User: The target is an HD domain-containing protein from Puia sp.: MMDIDLKTIEETIAAHVTQTYEAVDVPHYPYHNLDHTLGVVTHCREIAAYYSLSKRDAFVLVAAAWFHDIGHLFGAIEGHEERGVVVMKQYLSHVPVELTTPIATCILATRLPPHPQTLMEQAICDADTYHLGTVQFRQTDPLVRKEIELRKGSAIADWSSRTLAMLKRHEFFTDYCQTLLARGKQENIAWVEAQLRSR

The starting nanobody, numbered sequentially like the target, is: QVQLVESGGGLVQAGGSLRLSCAASGSLSSFAWIGWYRQAPGKQRDFLAVIIDESILLYADSVKGRFTISRDNAKNTAYLQMNSLKVEDTAVYYCAAILRTERGKRYWGQGTQVTVSS

Modelled complex:
């Protein structure tokens, strides 16, 4: 049997991931929460449409986006990508390996520092960091700081310096996101530099 | 309106076991999920284990392998079997659930104290 109803599977993934965040996220994740995951799914669909990905490839990309951060809910920051793959494979245990293998590859591609090899891997990496090229970064950056401080149990000195270094090392990988988001990222770099000068 | 009532807490020595019960006022199948949480003094409430959609079992890494969530649909009761208890497991333990038809409202039990002595 090869005629798999990908749309129905995607709907069940969305429901399952939503239910997991509802159950496990006892508002301890100001950044790695359902809203972040919904944003990444949205941007993965945007990028998939731009490159005219096949139905199968778009499904793989969107499924990976749904699961990519779910591992944060079960353990430390380190290794969350691998935990996300375990959760994905547990839920999709009846789905053919021809679909779950590339989903796992895309989830793992989001590990920092990213080295995406394929358009699919590049797409999920760009969707995951899309906010760095938009004004939303100025709202999301403090949420990332707050979450890391909560999970590590200590304040982080020099957050603005660390953010600036991260922005300067960061790159968008797809031509689409490079064109769309480069100016916004430069504006965010300038914004962080101004904060450092006024310290 | 959903009622959840925990029982089975108490004092236990490190290395020991306890089984907690969560009796629900309605059918467990009406829940999108039902799960167990704990809150130690001065700390945030933490997730432990959940049954999603009647059959998917998920555990926090801190308790995986030591704790087991289960259910008895005939009694409308969920359980948390806790083995190899440690002093850091000392907390108030809560069950919680969301109805499939009312996604915006989490229902909590009143909690049961578990104290693990060295």
């Amino acid at each position: 049997m090869m005629d798999i109803d990908l749309k129905t599977i995607e709907e069940t993934i969305a429901a399952h991931v939503t239910q997991t965040y509802e159950a496990v996220d006892v508002p301890h994740y100001p950044y790695h929460n359902l809203d972040h995951t919904l944003g990444v799914v949205t941007h993965c669909r945007e990028i998939a449409a731009y490159y005219s990905l096949s139905k199968r490839d778009a499904f793989v990309l969107v499924a990976a986006a749904w699961f990519h951060d779910i591992g944060h809910l079960f353990g430390a920051i380190e290794g969350h990508e691998e935990r996300g793959v375990v959760v994905m494979k547990q839920y999709l245990s009846h789905v053919p390996v021809e679909l779950t293998t590339p989903i796992a590859t895309c989830i793992l591609a989001t590990r920092l520092p990213p080295h995406p090899q394929t358009l699919m891997e590049q797409a999920i990496c760009d969707a995951d960091t899309y906010h760095l090229g938009t004004v939303q970064f100025r709202q999301t950056d403090p949420l990332v700081r707050k979450e890391i401080e909560l999970r590590k149990g200590s304040a982080i000195a020099d957050w603005s310096s660390r953010t600036l270094a991260m922005l300067k090392r960061h790159e968008f990988f797809t031509d689409y996101c490079q064109t769309l988001l480069a100016r916004g990222k430069q504006e965010n770099i300038a914004w962080v530099e101004a904060q450092l000068r006024s310290r | 309106q959903v009622q959840l009532v925990e029982s089975g807490g108490g004092l236990v020595q490190a290395g020991g076991s306890l089984r907690l019960s969560c009796a629900a006022s309605g059918s467990l199948s009406s829940f999108a999920w039902i799960g167990w949480y704990r809150q130690a003094p001065g700390k945030q409430r933490d997730f432990l284990a959940v049954i999603i959609d009647e059959s998917i079992l998920l555990y926090a890494d801190s308790v995986k392998g030591r704790f087991t969530i289960s259910r008895d649909n005939a009694k409308n009761t969920a359980y948390l079997q806790m083995n190899s208890l440690k002093v850091e497991d000392t907390a108030v333990y809560y069950c919680a659930a969301i109805l499939r038809t009312e996604r915006g409202k989490r229902y909590w039990g009143q909690g049961t104290q578990v104290t693990v002595s060295s």

Reply: All structures and binding effects here come from computer prediction, not laboratory measurement.

User: Tighter or looser binding with serine in place of the binder's Ala32 and tryptophan in place of Tyr59?

Reply: Tighter, as predicted, so this becomes the running best. In CDR1, Ser32's hydroxyl hydrogen-bonds to target Gln19, which alanine only grazed. In CDR2, Trp59 just brushes target Phe74, as tyrosine did. The binder lets go of target His28, while its Trp33, Phe47 and Asp53 gain hydrogen bonds to target Glu22, Val26 and His16, respectively. Neither replacement earns the credit alone.

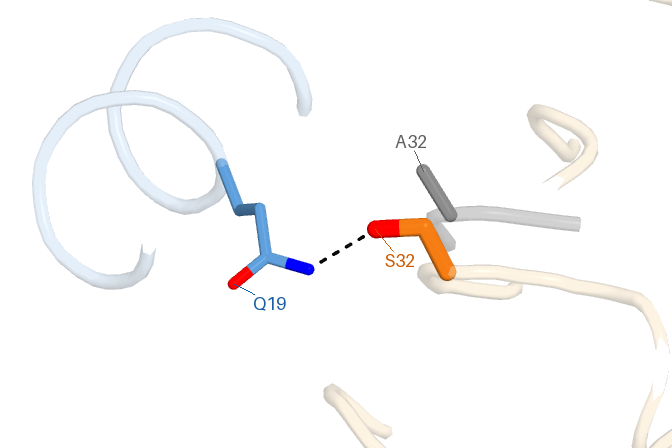
Serine in place of Ala32 beside target Gln19, with old side chains gray, new ones orange and target residues blue. Throughout, dashed lines are the polar contacts of just the one model drawn; only those that persist from model to model count as bonds in the text.

User: What is the net effect of glutamine in place of Asp53 and valine in place of Leu58?

Reply: A large predicted loss, with no reliable binding arrangement. In CDR2, Asp53 bonds to target His16 and Leu58 rests against target Phe74. Removing a charge and shortening a hydrophobic side chain could each hurt.

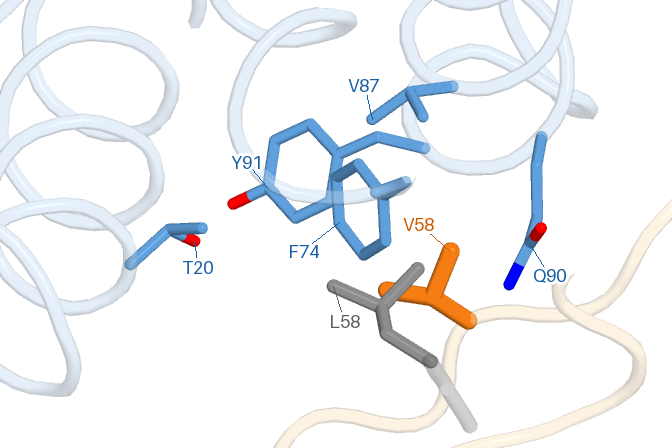
Valine in place of Leu58, near target Phe74, Val87 and Tyr91.

User: With glutamine in place of Ser32 and asparagine in place of Ile52, how does the binder compare?

Reply: It is predicted to bind far worse. Gln32 keeps the bond to target Gln19, but Asn52 in CDR2 loses isoleucine's packing against target Gln19 and Thr20. Binder Trp33 and Asp53 also lose their hydrogen bonds. A polar amide probably substitutes poorly for that hydrocarbon surface.

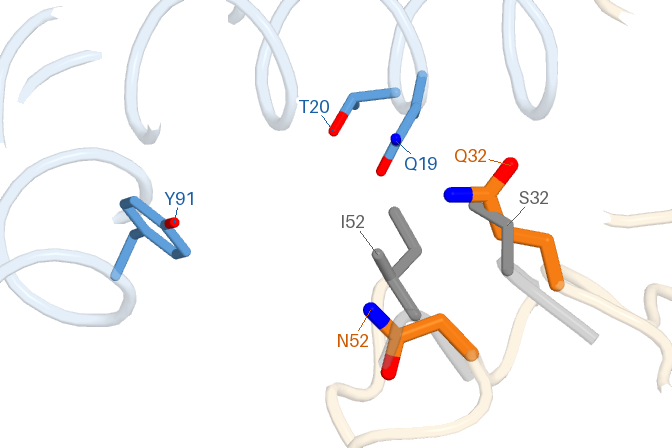
Asparagine in place of Ile52 and glutamine in place of Ser32, near target Gln19 and Thr20.

User: Up, down or flat for threonine in place of both Leu58 and Arg106?

Reply: Sharply down in the prediction, which cannot place the binder convincingly. Arg106 in CDR3 hydrogen-bonds to the backbone of target Glu22. Threonine is likely too short for that, and more polar than leucine beside target Phe74.

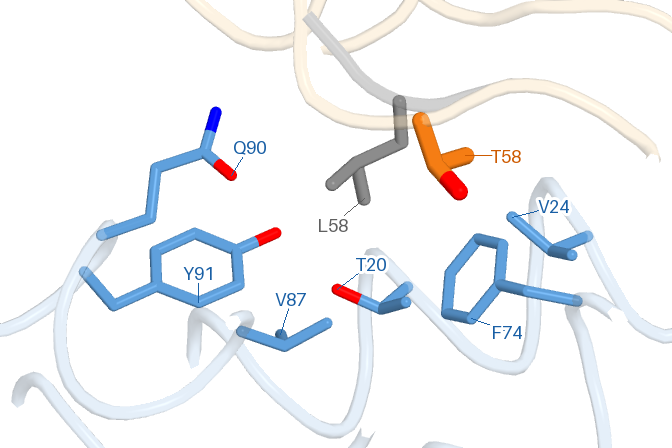
Threonine in place of Leu58, overlaid on the earlier pose near target Phe74 and Val87.

User: I need at least the running best's binding. Do histidine in place of Ile98 and tryptophan in place of Arg106 clear that bar?

Reply: No, the prediction falls far short and leaves the docking uncertain. Ile98 in CDR3 lies against target Glu22, beside Arg106's bond. Two rigid rings may fit poorly there.

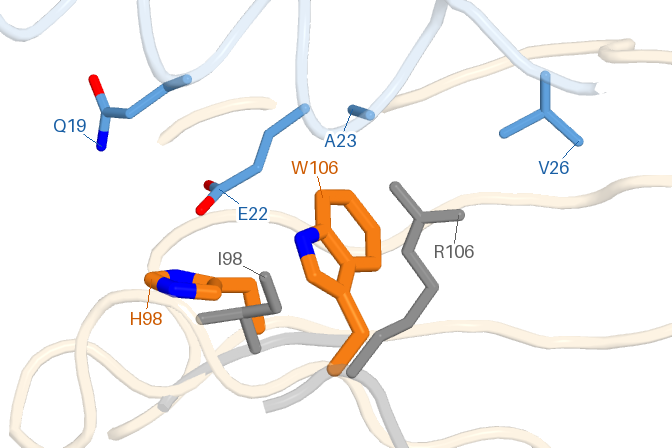
Histidine in place of Ile98 and tryptophan in place of Arg106, overlaid on the earlier pose near target Glu22.

User: Would proline in place of Ile56 and methionine in place of Leu58 give me a better binder?

Reply: No, a much worse one is predicted, without a dependable pose. Ile56 in CDR2 leans on target Tyr91. Proline could distort the loop, and flexible methionine may fit target Phe74 less snugly than leucine.

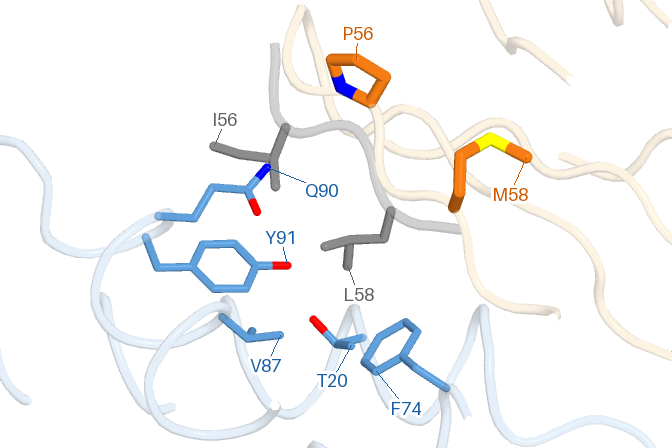
Proline in place of Ile56 and methionine in place of Leu58, overlaid on the earlier pose near target Phe74 and Tyr91.

User: Tighter or looser with isoleucine in place of Leu57 and histidine in place of Leu58?

Reply: Much looser, by prediction. Leu57's backbone hydrogen-bonds to target Gln90, whereas Ile57 hardly reaches it. His58 contacts target Phe74 and Val87, but binder Asp61 loses its salt bridge to target Arg83, and binder Trp33 and Asp53 lose their hydrogen bonds. Some added packing apparently cannot compensate.

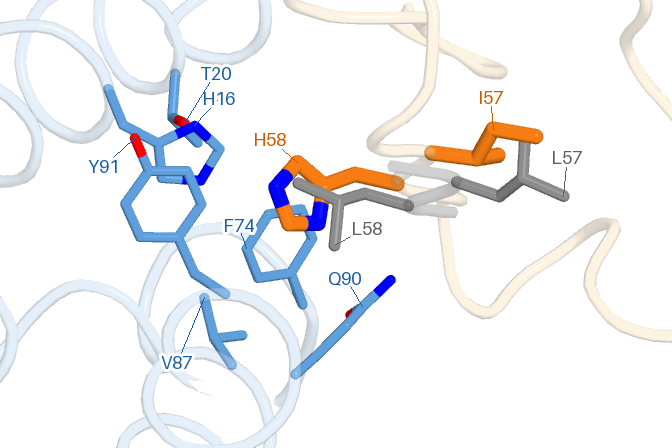
Isoleucine in place of Leu57 and histidine in place of Leu58, near target Phe74, Val87 and Gln90.

User: What is the net effect of tyrosine in place of Trp33 and glutamine in place of Ile52?

Reply: A heavy predicted loss, with the binder's position unresolved. Trp33 in CDR1 covers target Glu22 and Ala23 and bonds to the glutamate. Tyrosine offers a smaller ring, while glutamine again makes position 52 polar.

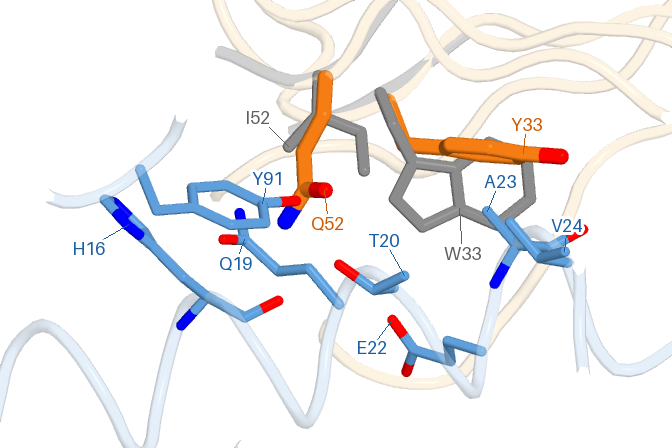
Tyrosine in place of Trp33 and glutamine in place of Ile52, overlaid on the earlier pose near target Gln19, Glu22 and Ala23.

User: How does the binder compare with glutamate in place of Asp53 and isoleucine in place of Leu57?

Reply: Its predicted binding is far worse. Glu53 keeps the charge but loses the bond to target His16, merely skimming target Gln19, so length may matter. Ile57 again misses the bond to target Gln90, and binder Trp33 and Phe47 lose hydrogen bonds too.

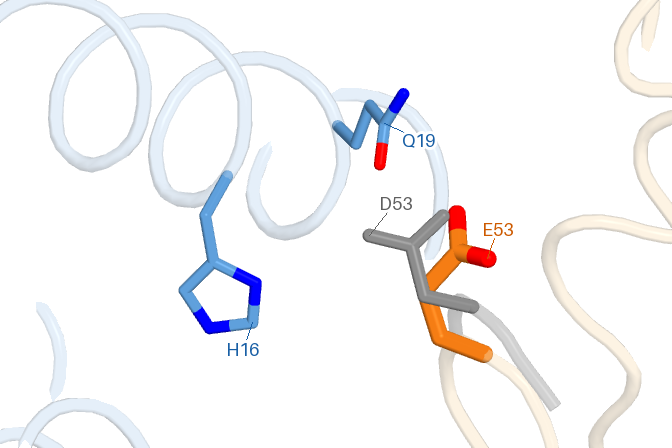
Glutamate in place of Asp53, near target His16 and Gln19.

User: Up, down or flat for valine in place of Asp53 and alanine in place of Leu57?

Reply: Far down, the model predicts, and no trustworthy complex emerges. Valine's side chain cannot hydrogen-bond to target His16. Alanine retains the backbone that meets target Gln90, but leucine's bulk may help position it.

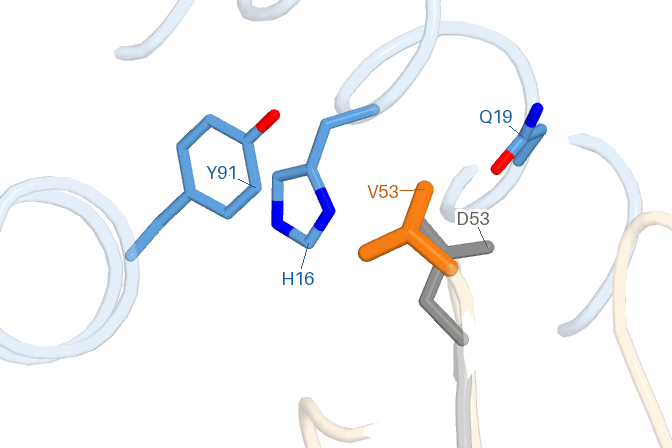
Valine in place of Asp53, near target His16, Gln19 and Tyr91.

User: Do valine in place of Ile52 and phenylalanine in place of Leu57 at least match the running best?

Reply: No, they are predicted to fall well below it, with the pose in doubt. Valine offers target Gln19 and Thr20 less surface, and phenylalanine may shift the backbone facing target Gln90. Staying hydrophobic does not seem sufficient.

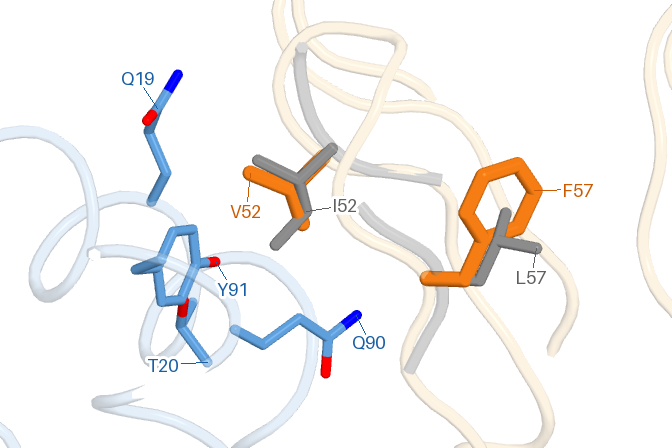
Valine in place of Ile52 and phenylalanine in place of Leu57, overlaid on the earlier pose near target Thr20 and Gln90.

User: Would valine in place of Leu57 and leucine in place of Arg106 give me a better binder?

Reply: No, a far weaker one is expected, and the model finds no settled fit. Leucine's side chain cannot donate arginine's bond to target Glu22, and valine may disturb the backbone bond to target Gln90.

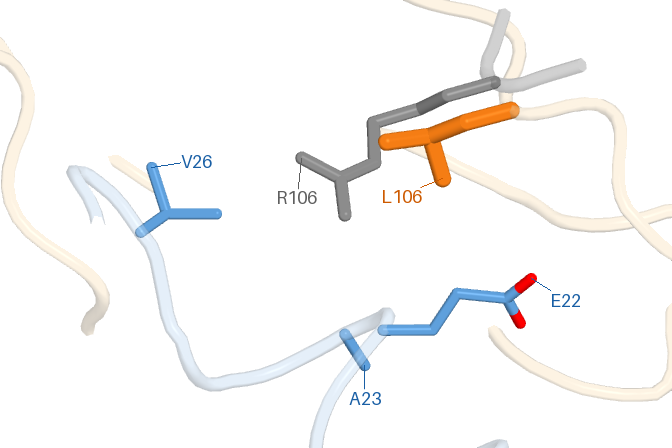
Leucine in place of Arg106, overlaid on the earlier pose near target Glu22, Ala23 and Val26.

User: Tighter or looser with valine in place of Ile56 and asparagine in place of Arg106?

Reply: Far looser in the prediction, with no credible placement. Valine trims the side chain touching target Tyr91. Asparagine can donate hydrogen bonds, but lacks arginine's charge and probably its reach to target Glu22.

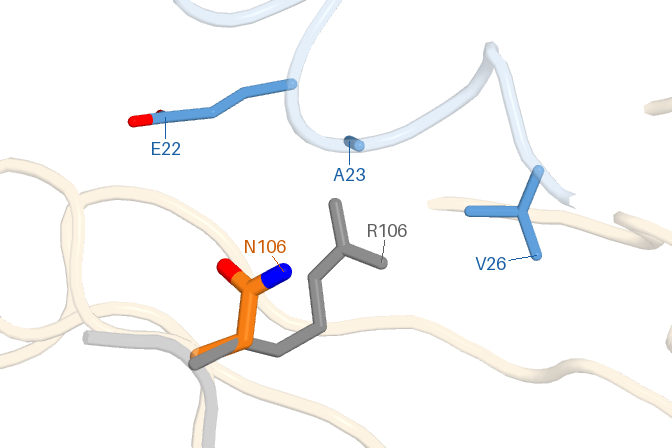
Asparagine in place of Arg106, overlaid on the earlier pose near target Glu22 and Ala23.

User: What is the net effect of asparagine in place of Trp33 and phenylalanine in place of Val50?

Reply: A steep predicted loss, leaving the complex ill-defined. Asparagine removes the ring covering target Ala23. Val50 in CDR2 only grazes target Ala23 and Val24, but phenylalanine may overfill that gap.

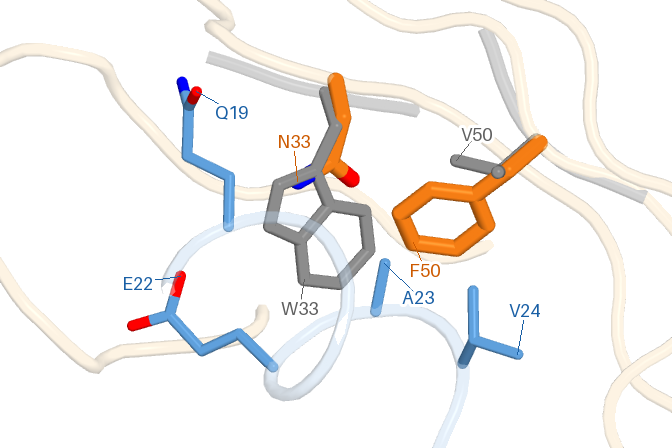
Asparagine in place of Trp33 and phenylalanine in place of Val50, overlaid on the earlier pose near target Ala23 and Val24.

User: How does the binder compare with glycine in place of Ile98 and lysine in place of Arg106?

Reply: It is predicted to bind better and becomes the running best, keeping Ser32 and Trp59. Lysine, also long and positive, preserves the bond to target Glu22's backbone. Gly98 gives up isoleucine's contact, while binder Gly104 gains a backbone bond to that glutamate, perhaps because CDR3 can resettle. Binder Ser32 loses its bond to target Gln19 and Trp33 its hold on target Glu22, so the contacts only partly explain the gain.

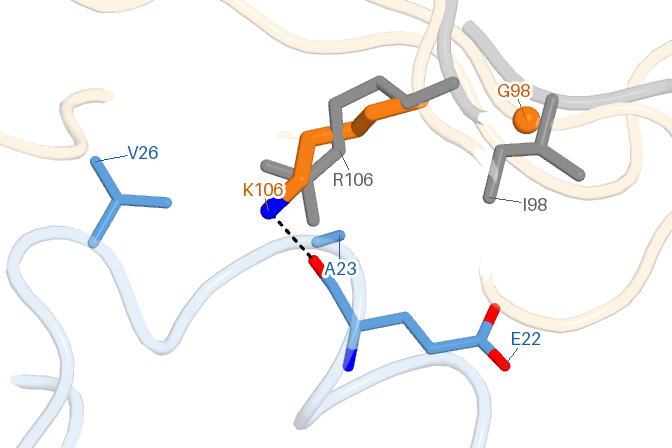
Glycine in place of Ile98 and lysine in place of Arg106, near target Glu22, Ala23 and Val26.

User: Up, down or flat for tyrosine in place of both Ser32 and Arg103?

Reply: Down, according to the prediction. Both original residues touch the target only lightly. Tyr32 bonds to target His16, Tyr103 in CDR3 meets target Ala15, and both press against target Gln19. However, binder Ile52 loses target Gln19 and Leu58 loses target Val87, suggesting the rings displace useful packing.

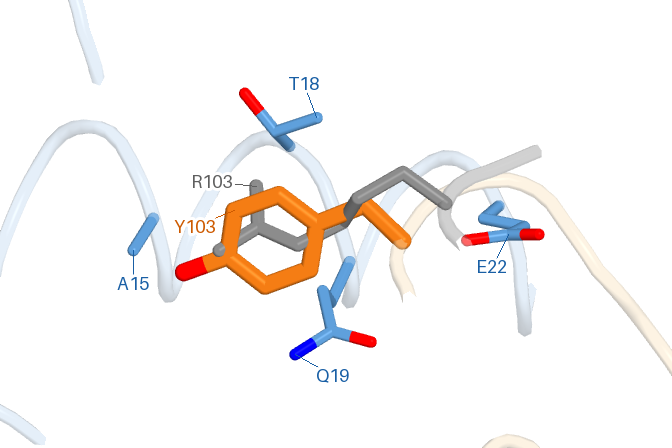
Tyrosine in place of Arg103, near target Ala15, Thr18, Gln19 and Glu22.

User: Do arginine in place of Trp33 and tryptophan in place of Lys106 at least match the running best?

Reply: No, the prediction is far worse and its geometry unreliable. Arginine puts a charge where a ring covers target Ala23, and tryptophan probably cannot reproduce lysine's bond to target Glu22.

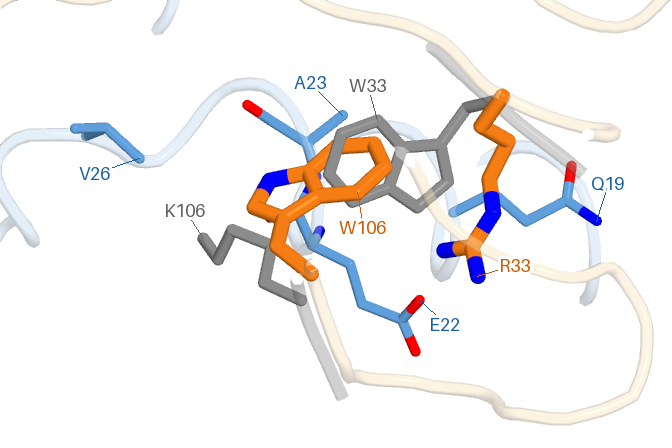
Arginine in place of Trp33 and tryptophan in place of Lys106, overlaid on the earlier pose near target Glu22 and Ala23.

User: Which design is best overall, and what does this target want?

Reply: The design carrying Ser32, Trp59, Gly98 and Lys106 has a confidently modelled interface and is predicted to bind far better than the start: QVQLVESGGGLVQAGGSLRLSCAASGSLSSFSWIGWYRQAPGKQRDFLAVIIDESILLWADSVKGRFTISRDNAKNTAYLQMNSLKVEDTAVYYCAAGLRTERGKKYWGQGTQVTVSS

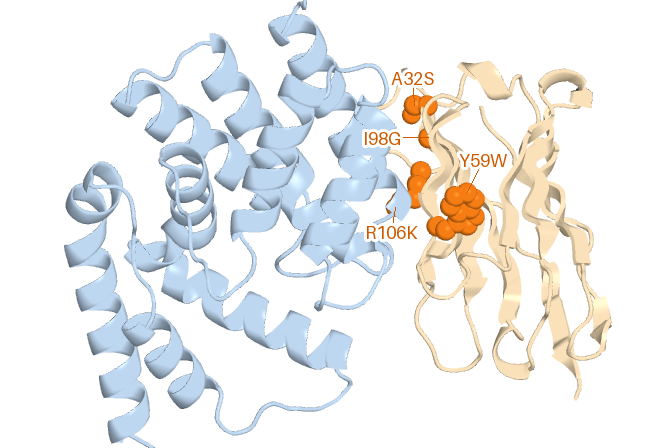
The final complex, with the target pale blue, the binder pale orange and changed side chains as orange spheres.

Every step pairs replacements, so individual preferences are inferences. The predictions favor binder Trp33's broad ring over target Ala23, and aliphatic side chains of the original shapes in CDR2: Ile52 against target Gln19 and Thr20, Ile56 against Tyr91, and Leu58 against Phe74 and Val87. They also favor keeping binder Asp53, and Leu57 with its backbone bond to target Gln90. Binder position 106 appears to need a long, positive hydrogen-bond donor for target Glu22's backbone, while position 98 tolerates glycine alongside Lys106.

The framework contributes too, though these contacts go untested: binder Tyr37 and Phe47 cover target Ala23, Val24, Val26 and Phe74, and binder Asp61 pairs with target Arg83.

The predictions argue against shrinking, reshaping or adding polarity to the hydrophobic CDR2 contacts, replacing Trp33, neutralizing position 106, or adding rings at positions 32 and 103 together.